Interviewer: How does a small helical binder hold a surface where greasy side chains lie among charges and exposed loop backbone? It has to cover the nonpolar parts without leaving polar groups short of partners. That is the problem posed by this MPN domain-containing protein from Alphaproteobacteria.

The target sequence is: MLLLKPDDLKRIADHAEADYPREACGLLLGFWRADGDIEVTGVAASENKATPGRNDRFEIDPELRLRLMRETREAAPVGLDGASRGIIGHYHSHPNGTARPSATDLEMVWEPGLVWLITAVVDGQTVQSAAHLLSESGSRFNDIGLDCLPAGDDA

The starting minibinder, 69 residues long, is: MTKAEEIADLRQVARELFERVKALMARLRRRAKGEGQRASADIAERAERFYEVLRRYLDEEEAKVRAAQ

Predicted structure:
């Protein structure tokens, strides 16, 4: 299950609504808990660098990605190994779509083990967010569930 | 840190990412069956293309630094 603070989920929703009708995207910082849940500790919004005219595609800014990787170098976000800290996933929005991965999203996977958070925006308003992880076979996404962290979970 | 030193550091970061992804894909390919074998190969090909995107971005940044001298 993907765990986020309410403020982080709101920040993602605000970005998705602000960029509507374009896809919003960004990176998720966090770590894998010992129980297999994934905790988000930060959200980094990205400009969508995808080529104009592709409404079903997103591309994270390579400058942002490289900068965050350098800042979190000691913790590599490769989810299949667990316990890594750093980039654990990314988010993007589906304008006038659903919070489920499309066939195009599956065709875009290049780093297995990252969480895919998808936010559906309909008529400029967020209607659903859902978290997904590539199956062990790499052939489909599995819904892993999404929940909010309680206040004071930092202790 | 100078821009040139920053670019060199980012190249190392990008190489480390690519090596980790390659190792993960090798493990997935050994365990994959049927459609999973095809999916794993497609992911590895996309990872190589993404690494080329990072390299090209850094090449362009380095060229800007040289042009400014």
């Amino acid at each position: 299950m993907l765990l986020l603070k309410p403020d982080d989920l709101k920040r993602i929703a605000d970005h998705a609504e602000a960029d509507y009708p374009r896809e919003a995207c960004g990176l998720l910082l966090g770590f894998w808990r010992a129980d297999g849940d994934i905790e988000v500790t930060g959200v980094a919004a990205s400009e969508n660098k995808a080529t104009p005219g592709r409404n079903d595609r997103f591309e994270i800014d390579p400058e942002l990605r490289l900068r965050l990787m350098r800042e979190t170098r000691e913790a590599a976000p490769v989810g299949l190994d667990g316990a890594s800290r750093g980039i654990i996933g990314h988010y993007h929005s589906h304008p006038n779509g659903t919070a489920r991965p499309s066939a195009t999203d599956l065709e875009m996977v290049w780093e297995p083990g990252l969480v895919w958070l998808i936010t559906a925006v309909v008529d400029g308003q967020t209607v659903q967010s859902a978290a997904h992880l590539l199956s062990e076979s790499g052939s489909r996404f599995n819904d892993i569930g999404l929940d909010c962290l309680p206040a004071g979970d930092d202790a | 840190m100078t821009k040139a030193e920053e670019i060199a550091d980012l190249r190392q970061v990008a190489r480390e990412l690519f090596e980790r992804v390659k190792a993960l894909m090798a493990r997935l390919r050994r365990r994959a069956k049927g459609e999973g074998q095809r999916a794993s190969a497609d992911i590895a090909e996309r990872a190589e293309r993404f690494y080329e995107v990072l390299r090209r971005y850094l090449d362009e940044e380095e060229a800007k630094v040289r042009a400014a001298q």

Designer: All the structures and binding outcomes here are computed, and none is measured. Each mutant is built on and compared with the reference, meaning the best design so far.

Interviewer: Do G36→R and Y57→F together make the binder stick better in the predictions?

Designer: No, predicted binding is worse, so the start remains the reference. On the binder's second helix, G36 grazes target S137, while Y57 rests against target P62, E63 and L66. The mutant cannot be placed reliably. The added arginine or the lost hydroxyl could be responsible, and the pair doesn't separate them.

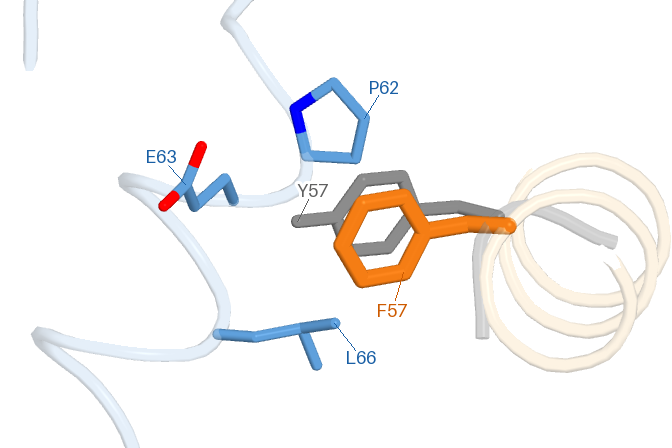
Y57→F beside target P62, E63 and L66, with the old side chain gray, the new one orange and target residues blue. Dashes in these pictures mark polar contacts in a single prediction; the discussion ignores those that don't recur across predictions.

Interviewer: Summarise what S40→F does to binding.

Designer: Predicted binding is greatly enhanced, and this mutant becomes the reference. Serine, on the second helix, only brushes target S137. Phenylalanine reaches across target P112, E136, S137 and G138, so its ring probably fills space between two loops that serine leaves empty. Binder R20 also gains a salt bridge to target E111.

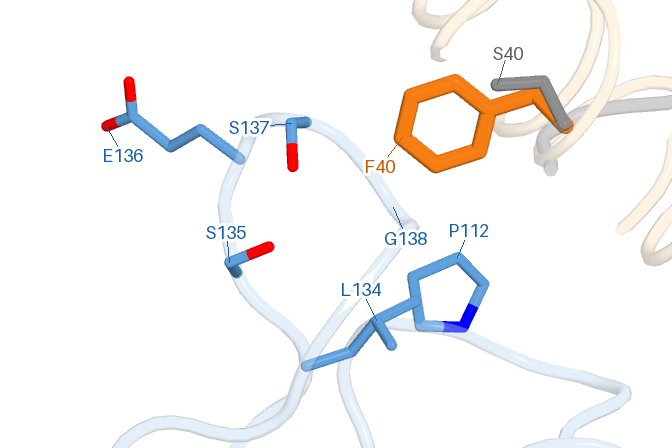
S40→F with target P112 and the stretch from L134 to G138.

Interviewer: Does M25→I strengthen binding?

Designer: Yes, modelled binding is stronger, and the swap is carried forward. Both side chains touch target P112 from the first helix, and binder V21 now also meets target W110. The branched, less flexible isoleucine may help this part of the helix settle against the loop.

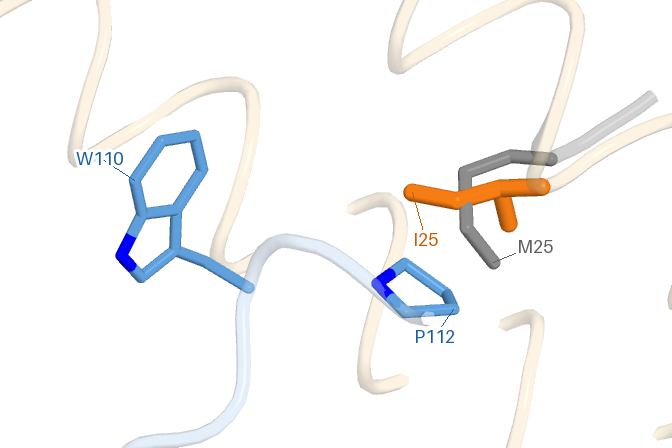
M25→I near target W110 and P112.

Interviewer: Is the binder worse than the reference after R46→W and F50→I?

Designer: Yes, it is predicted to bind far worse. From the second helix, R46 hydrogen-bonds to the backbone of target E107 and V109 and lies along M108 and W110, while binder F50 contacts target R65 and W110. No dependable arrangement emerges for the mutant. Tryptophan cannot reproduce arginine's fan of hydrogen-bond donors, a plausible cost, though neither swap is isolated here.

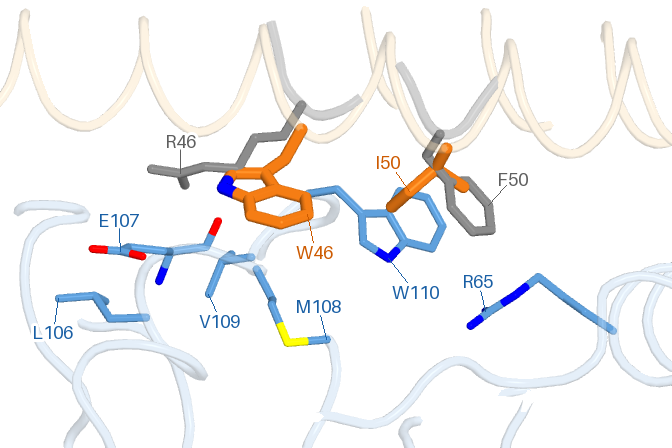
R46→W and F50→I with target R65 and residues L106 to W110.

Interviewer: Does R20→Y tend to improve binding or spoil it?

Designer: It spoils predicted binding badly. In the reference, R20 on the first helix pairs with target E111, and with tyrosine the binder's placement becomes uncertain. Losing the positive charge may explain that, as may the difficulty of fitting a rigid ring there.

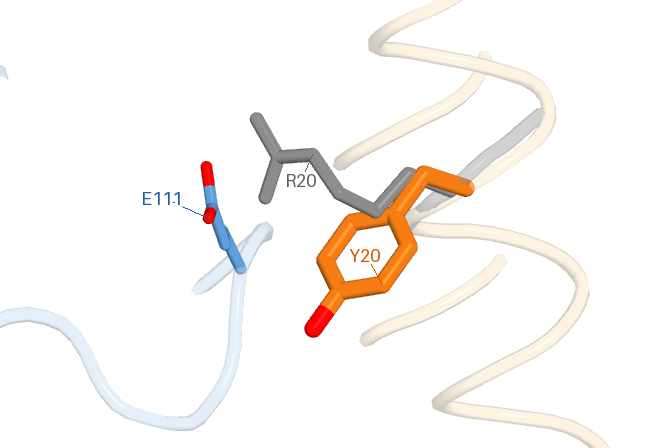
R20→Y beside target E111.

Interviewer: Does F50→Q alone make the binder stick better?

Designer: No, computed binding stays roughly where it is, and the reference is unchanged. Glutamine keeps the contact with target W110 but not the one with target R65. Around that tryptophan, binder A47 gains a contact and binder L17 loses one. An aromatic ring seems dispensable at position 50.

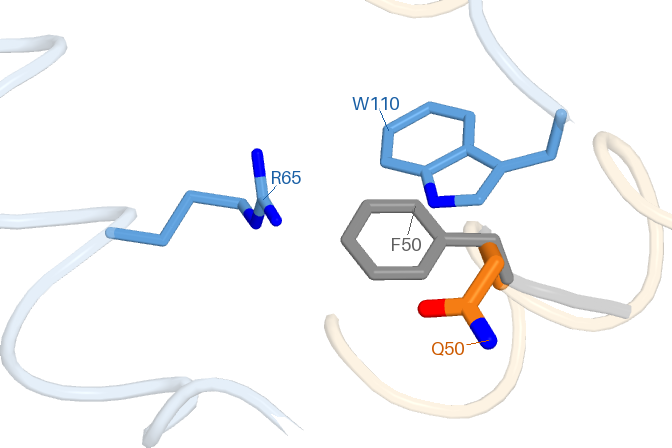
F50→Q with target R65 and W110.

Interviewer: What is the binding consequence of I43→E?

Designer: Sharply reduced binding is predicted. I43, on the second helix, nestles against target V109, W110 and P112, whereas glutamate only skims target W110 and L134. A carboxylate is costly to pull out of water, and this nonpolar patch probably offers little in return.

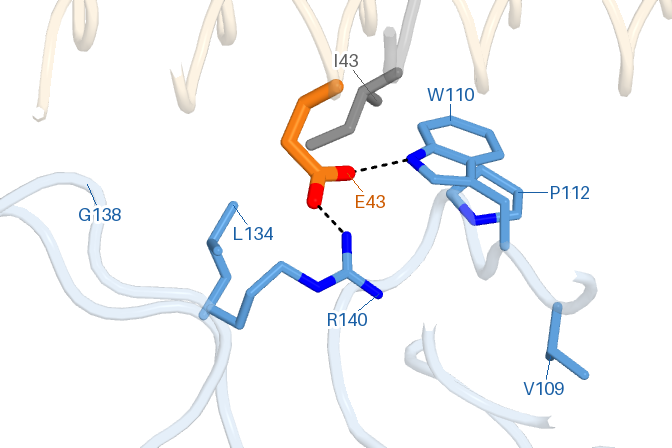
I43→E with target V109, W110, P112 and L134.

Interviewer: Does Y57→V strengthen the interaction?

Designer: No, predicted binding gets weaker. Valine still touches target P62, E63 and L66, but presumably covers them less fully than the ring. Binder E61 also ends up near target E63, where the like charges may repel.

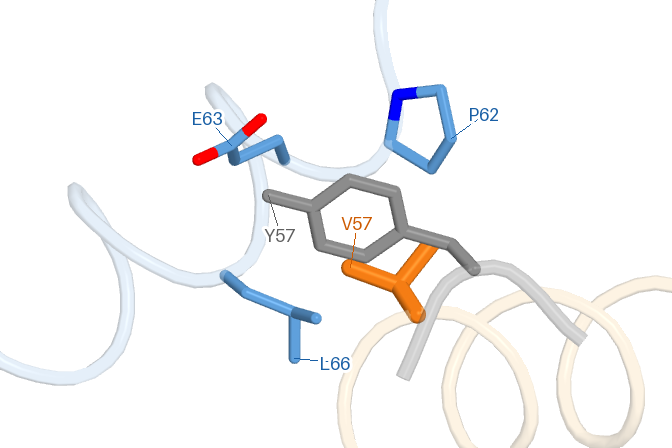
Y57→V against target P62, E63 and L66.

Interviewer: Is the F40→Q mutant a worse binder than the reference?

Designer: Yes, it is expected to bind worse. Glutamine hydrogen-bonds to the backbone of target E136 and S137, but gives up the ring's packing against target P112 and G138. Binder L28 and R31 gain a contact and a salt bridge, respectively, with target E136, while binder F50 leaves target R65. Apparently the new interactions don't repay the loss of broad aromatic coverage.

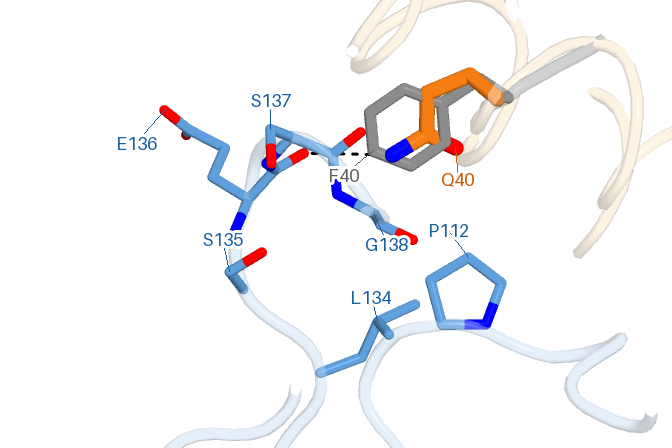
F40→Q with target P112, E136, S137 and G138.

Interviewer: Would E6→F improve binding or spoil it?

Designer: It spoils modelled binding severely. E6, early in the first helix, forms a salt bridge with target R70, and the mutant has no trustworthy docked position. The swap both removes a charge and adds a bulky ring, so it doesn't show that the bridge itself is essential.

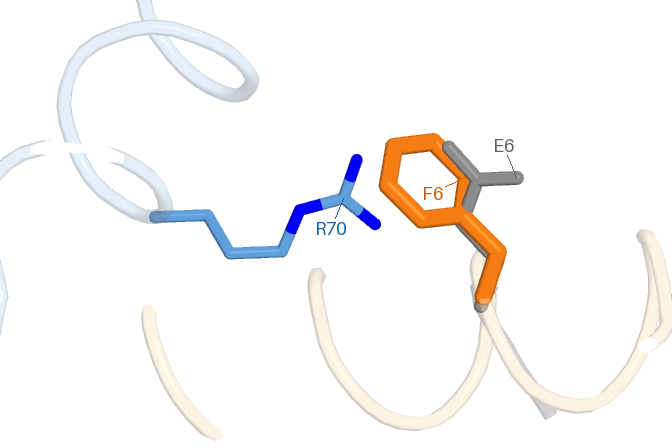
E6→F beside target R70.

Interviewer: Does the binder hold on better with A39→N?

Designer: No, predicted binding is about the same, so alanine stays. From the second helix it touches target G138 and S139. Asparagine keeps the first of those contacts and adds a hydrogen bond to the backbone of target S137, which looks like an even trade.

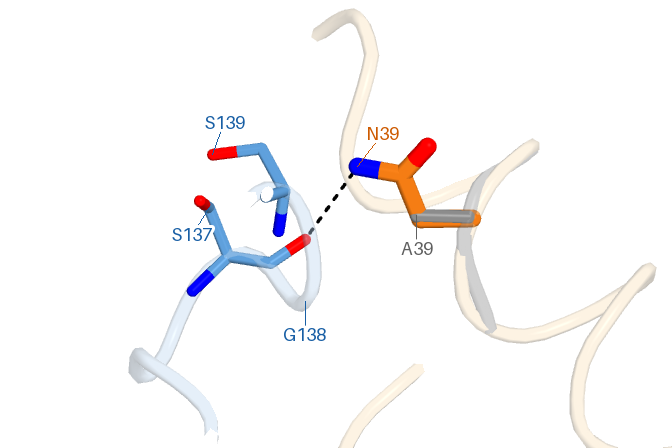
A39→N with target S137, G138 and S139.

Interviewer: Sum up the effect of L10→F.

Designer: Computed binding is greatly reduced. L10, on the first helix, sits against target L66 and R70. Phenylalanine finds no consistent partner, and the binder adopts a different pose. The ring probably doesn't fit where leucine does, even though both are hydrophobic.

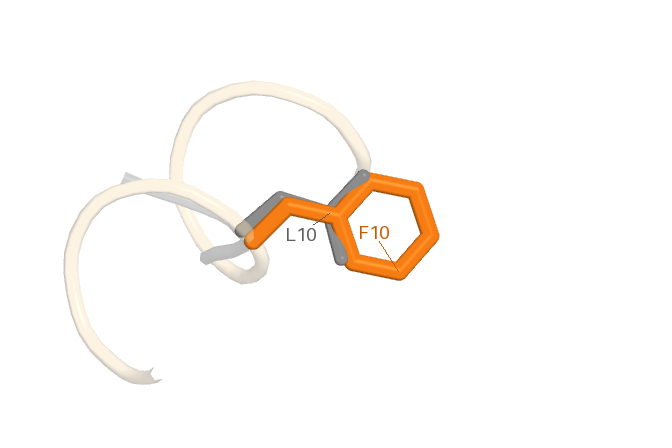
Close-up of L10→F on the binder.

Interviewer: Does F40→S strengthen binding?

Designer: No, predicted binding gets far weaker. The ring's contacts with target P112 and E136 through G138 disappear, and serine makes no lasting contact in their place. Binder L28 picks up target E136 and G138, evidently without compensating. This supports the idea that position 40 needs enough bulk to reach both loops.

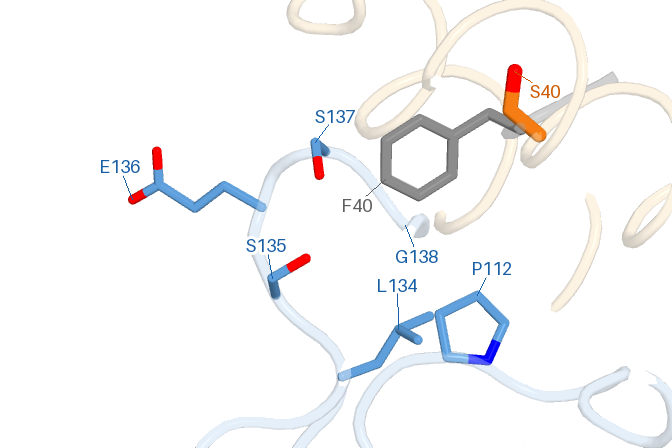
F40→S with target P112 and residues L134 to G138.

Interviewer: Do D9→Y and L28→F leave the binder worse than the reference?

Designer: Yes, far worse in the prediction. Both sit on the first helix, where D9 forms a salt bridge with target R73 and L28 touches target P112. The mutant's placement is too uncertain to read new contacts. Lost charge pairing or crowding by either ring could contribute, and I can't assign the loss to one swap.

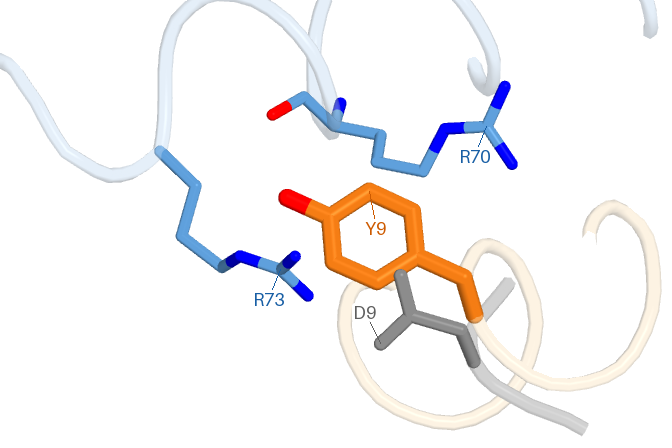
D9→Y near target R70 and R73.

Interviewer: Do E6→I and I43→T together tend to improve or spoil binding?

Designer: They seem to do neither in the predictions, and they aren't kept. Isoleucine at position 6 loses the salt bridge and only grazes target R70. Threonine preserves position 43's contacts with target V109, W110 and P112, and binder R46 gains packing against target V109. Threonine is branched like isoleucine and uncharged, which may be why it fits where glutamate doesn't. The result also suggests that the ring is part of the trouble with E6→F, although these paired swaps could offset each other.

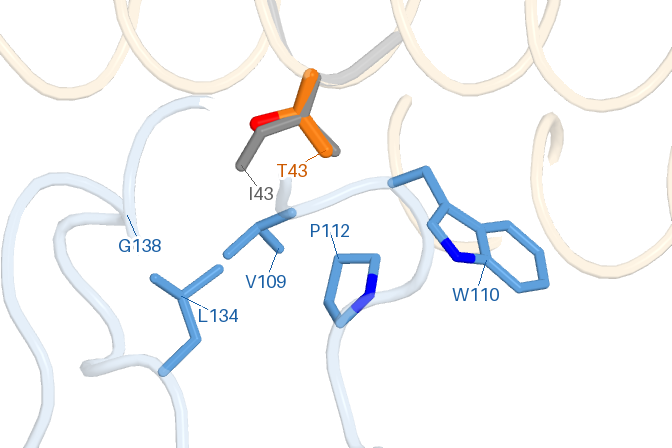
I43→T with target V109, W110 and P112.

Interviewer: Do L17→N and F50→Q make the binder stick better?

Designer: Yes, predicted binding improves, and both enter the reference. On the first helix, L17 touches target M69 and W110, while asparagine keeps only M69. Binder Q50 stays against target W110 and hydrogen-bonds to target R65, which phenylalanine merely leans on. Binder L54 also gains contact with that arginine. Since F50→Q alone changes little and lacks this hydrogen bond, N17 may let glutamine settle differently. Without a lone L17→N mutant, I can't tell whether it helps independently.

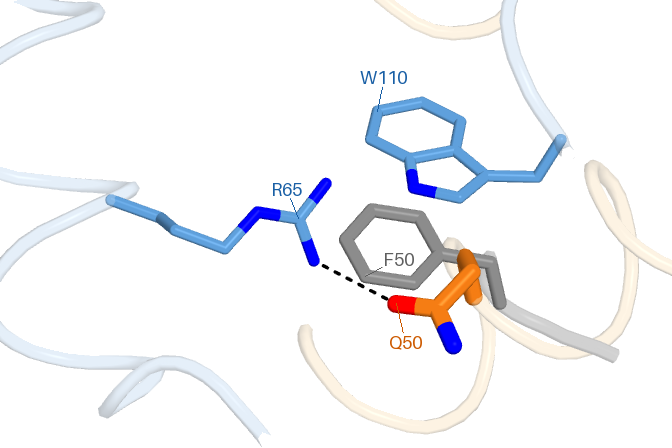
F50→Q beside target R65 and W110.

Interviewer: Summarise the consequence of A39→E.

Designer: Predicted binding is essentially unaltered, so the reference stands. Here alanine touches target G138, and glutamate reaches target S139 as well. Its charge can probably stay in water, which would fit this position's tolerance of asparagine.

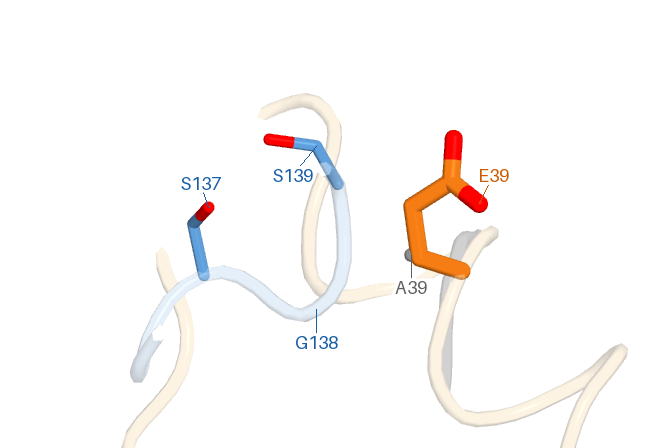
A39→E with target S137, G138 and S139.

Interviewer: Which design comes out best overall?

Designer: The one carrying S40→F, M25→I, L17→N and F50→Q. It is predicted to bind far better than the start, with a confidently modelled interface.

Its sequence is: MTKAEEIADLRQVARENFERVKALIARLRRRAKGEGQRAFADIAERAERQYEVLRRYLDEEEAKVRAAQ

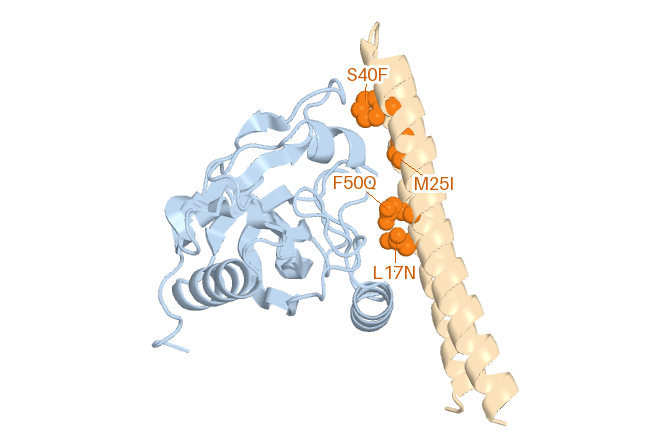
The whole final complex, with the target pale blue, the binder pale orange and side chains that differ from the start as orange spheres.

Interviewer: What does this target want from a binder?

Designer: The predictions favor close nonpolar coverage of the target loop from V109 to P112. On the binder, that means phenylalanine at 40, reaching across to the neighboring loop, isoleucine at 25 and an uncharged, branched side chain at 43. Along the target helix bearing L66, they favor leucine at binder position 10 and tyrosine at 57, with binder L54 and L58 alongside.

They also favor polar groups with suitable partners. Binder N17 and Q50 do well as a pair, with the glutamine bonding to target R65, and binder R46 holds the backbone of target E107 and V109. Binder E6 and D9 face the target's basic R70 and R73, though the E6 bridge appears negotiable. Binder R20 is preferred to tyrosine, even though its salt bridge is absent from the final model.

The changes to avoid are a small or polar residue at binder position 40, a negative charge at 43, valine at 57, and aromatic rings at 6, 10 or 20. Rings at 9, 28 and 46 are suspect too, but only on the evidence of paired swaps. Position 39 is more forgiving, with similar predicted binding for alanine, asparagine and glutamate.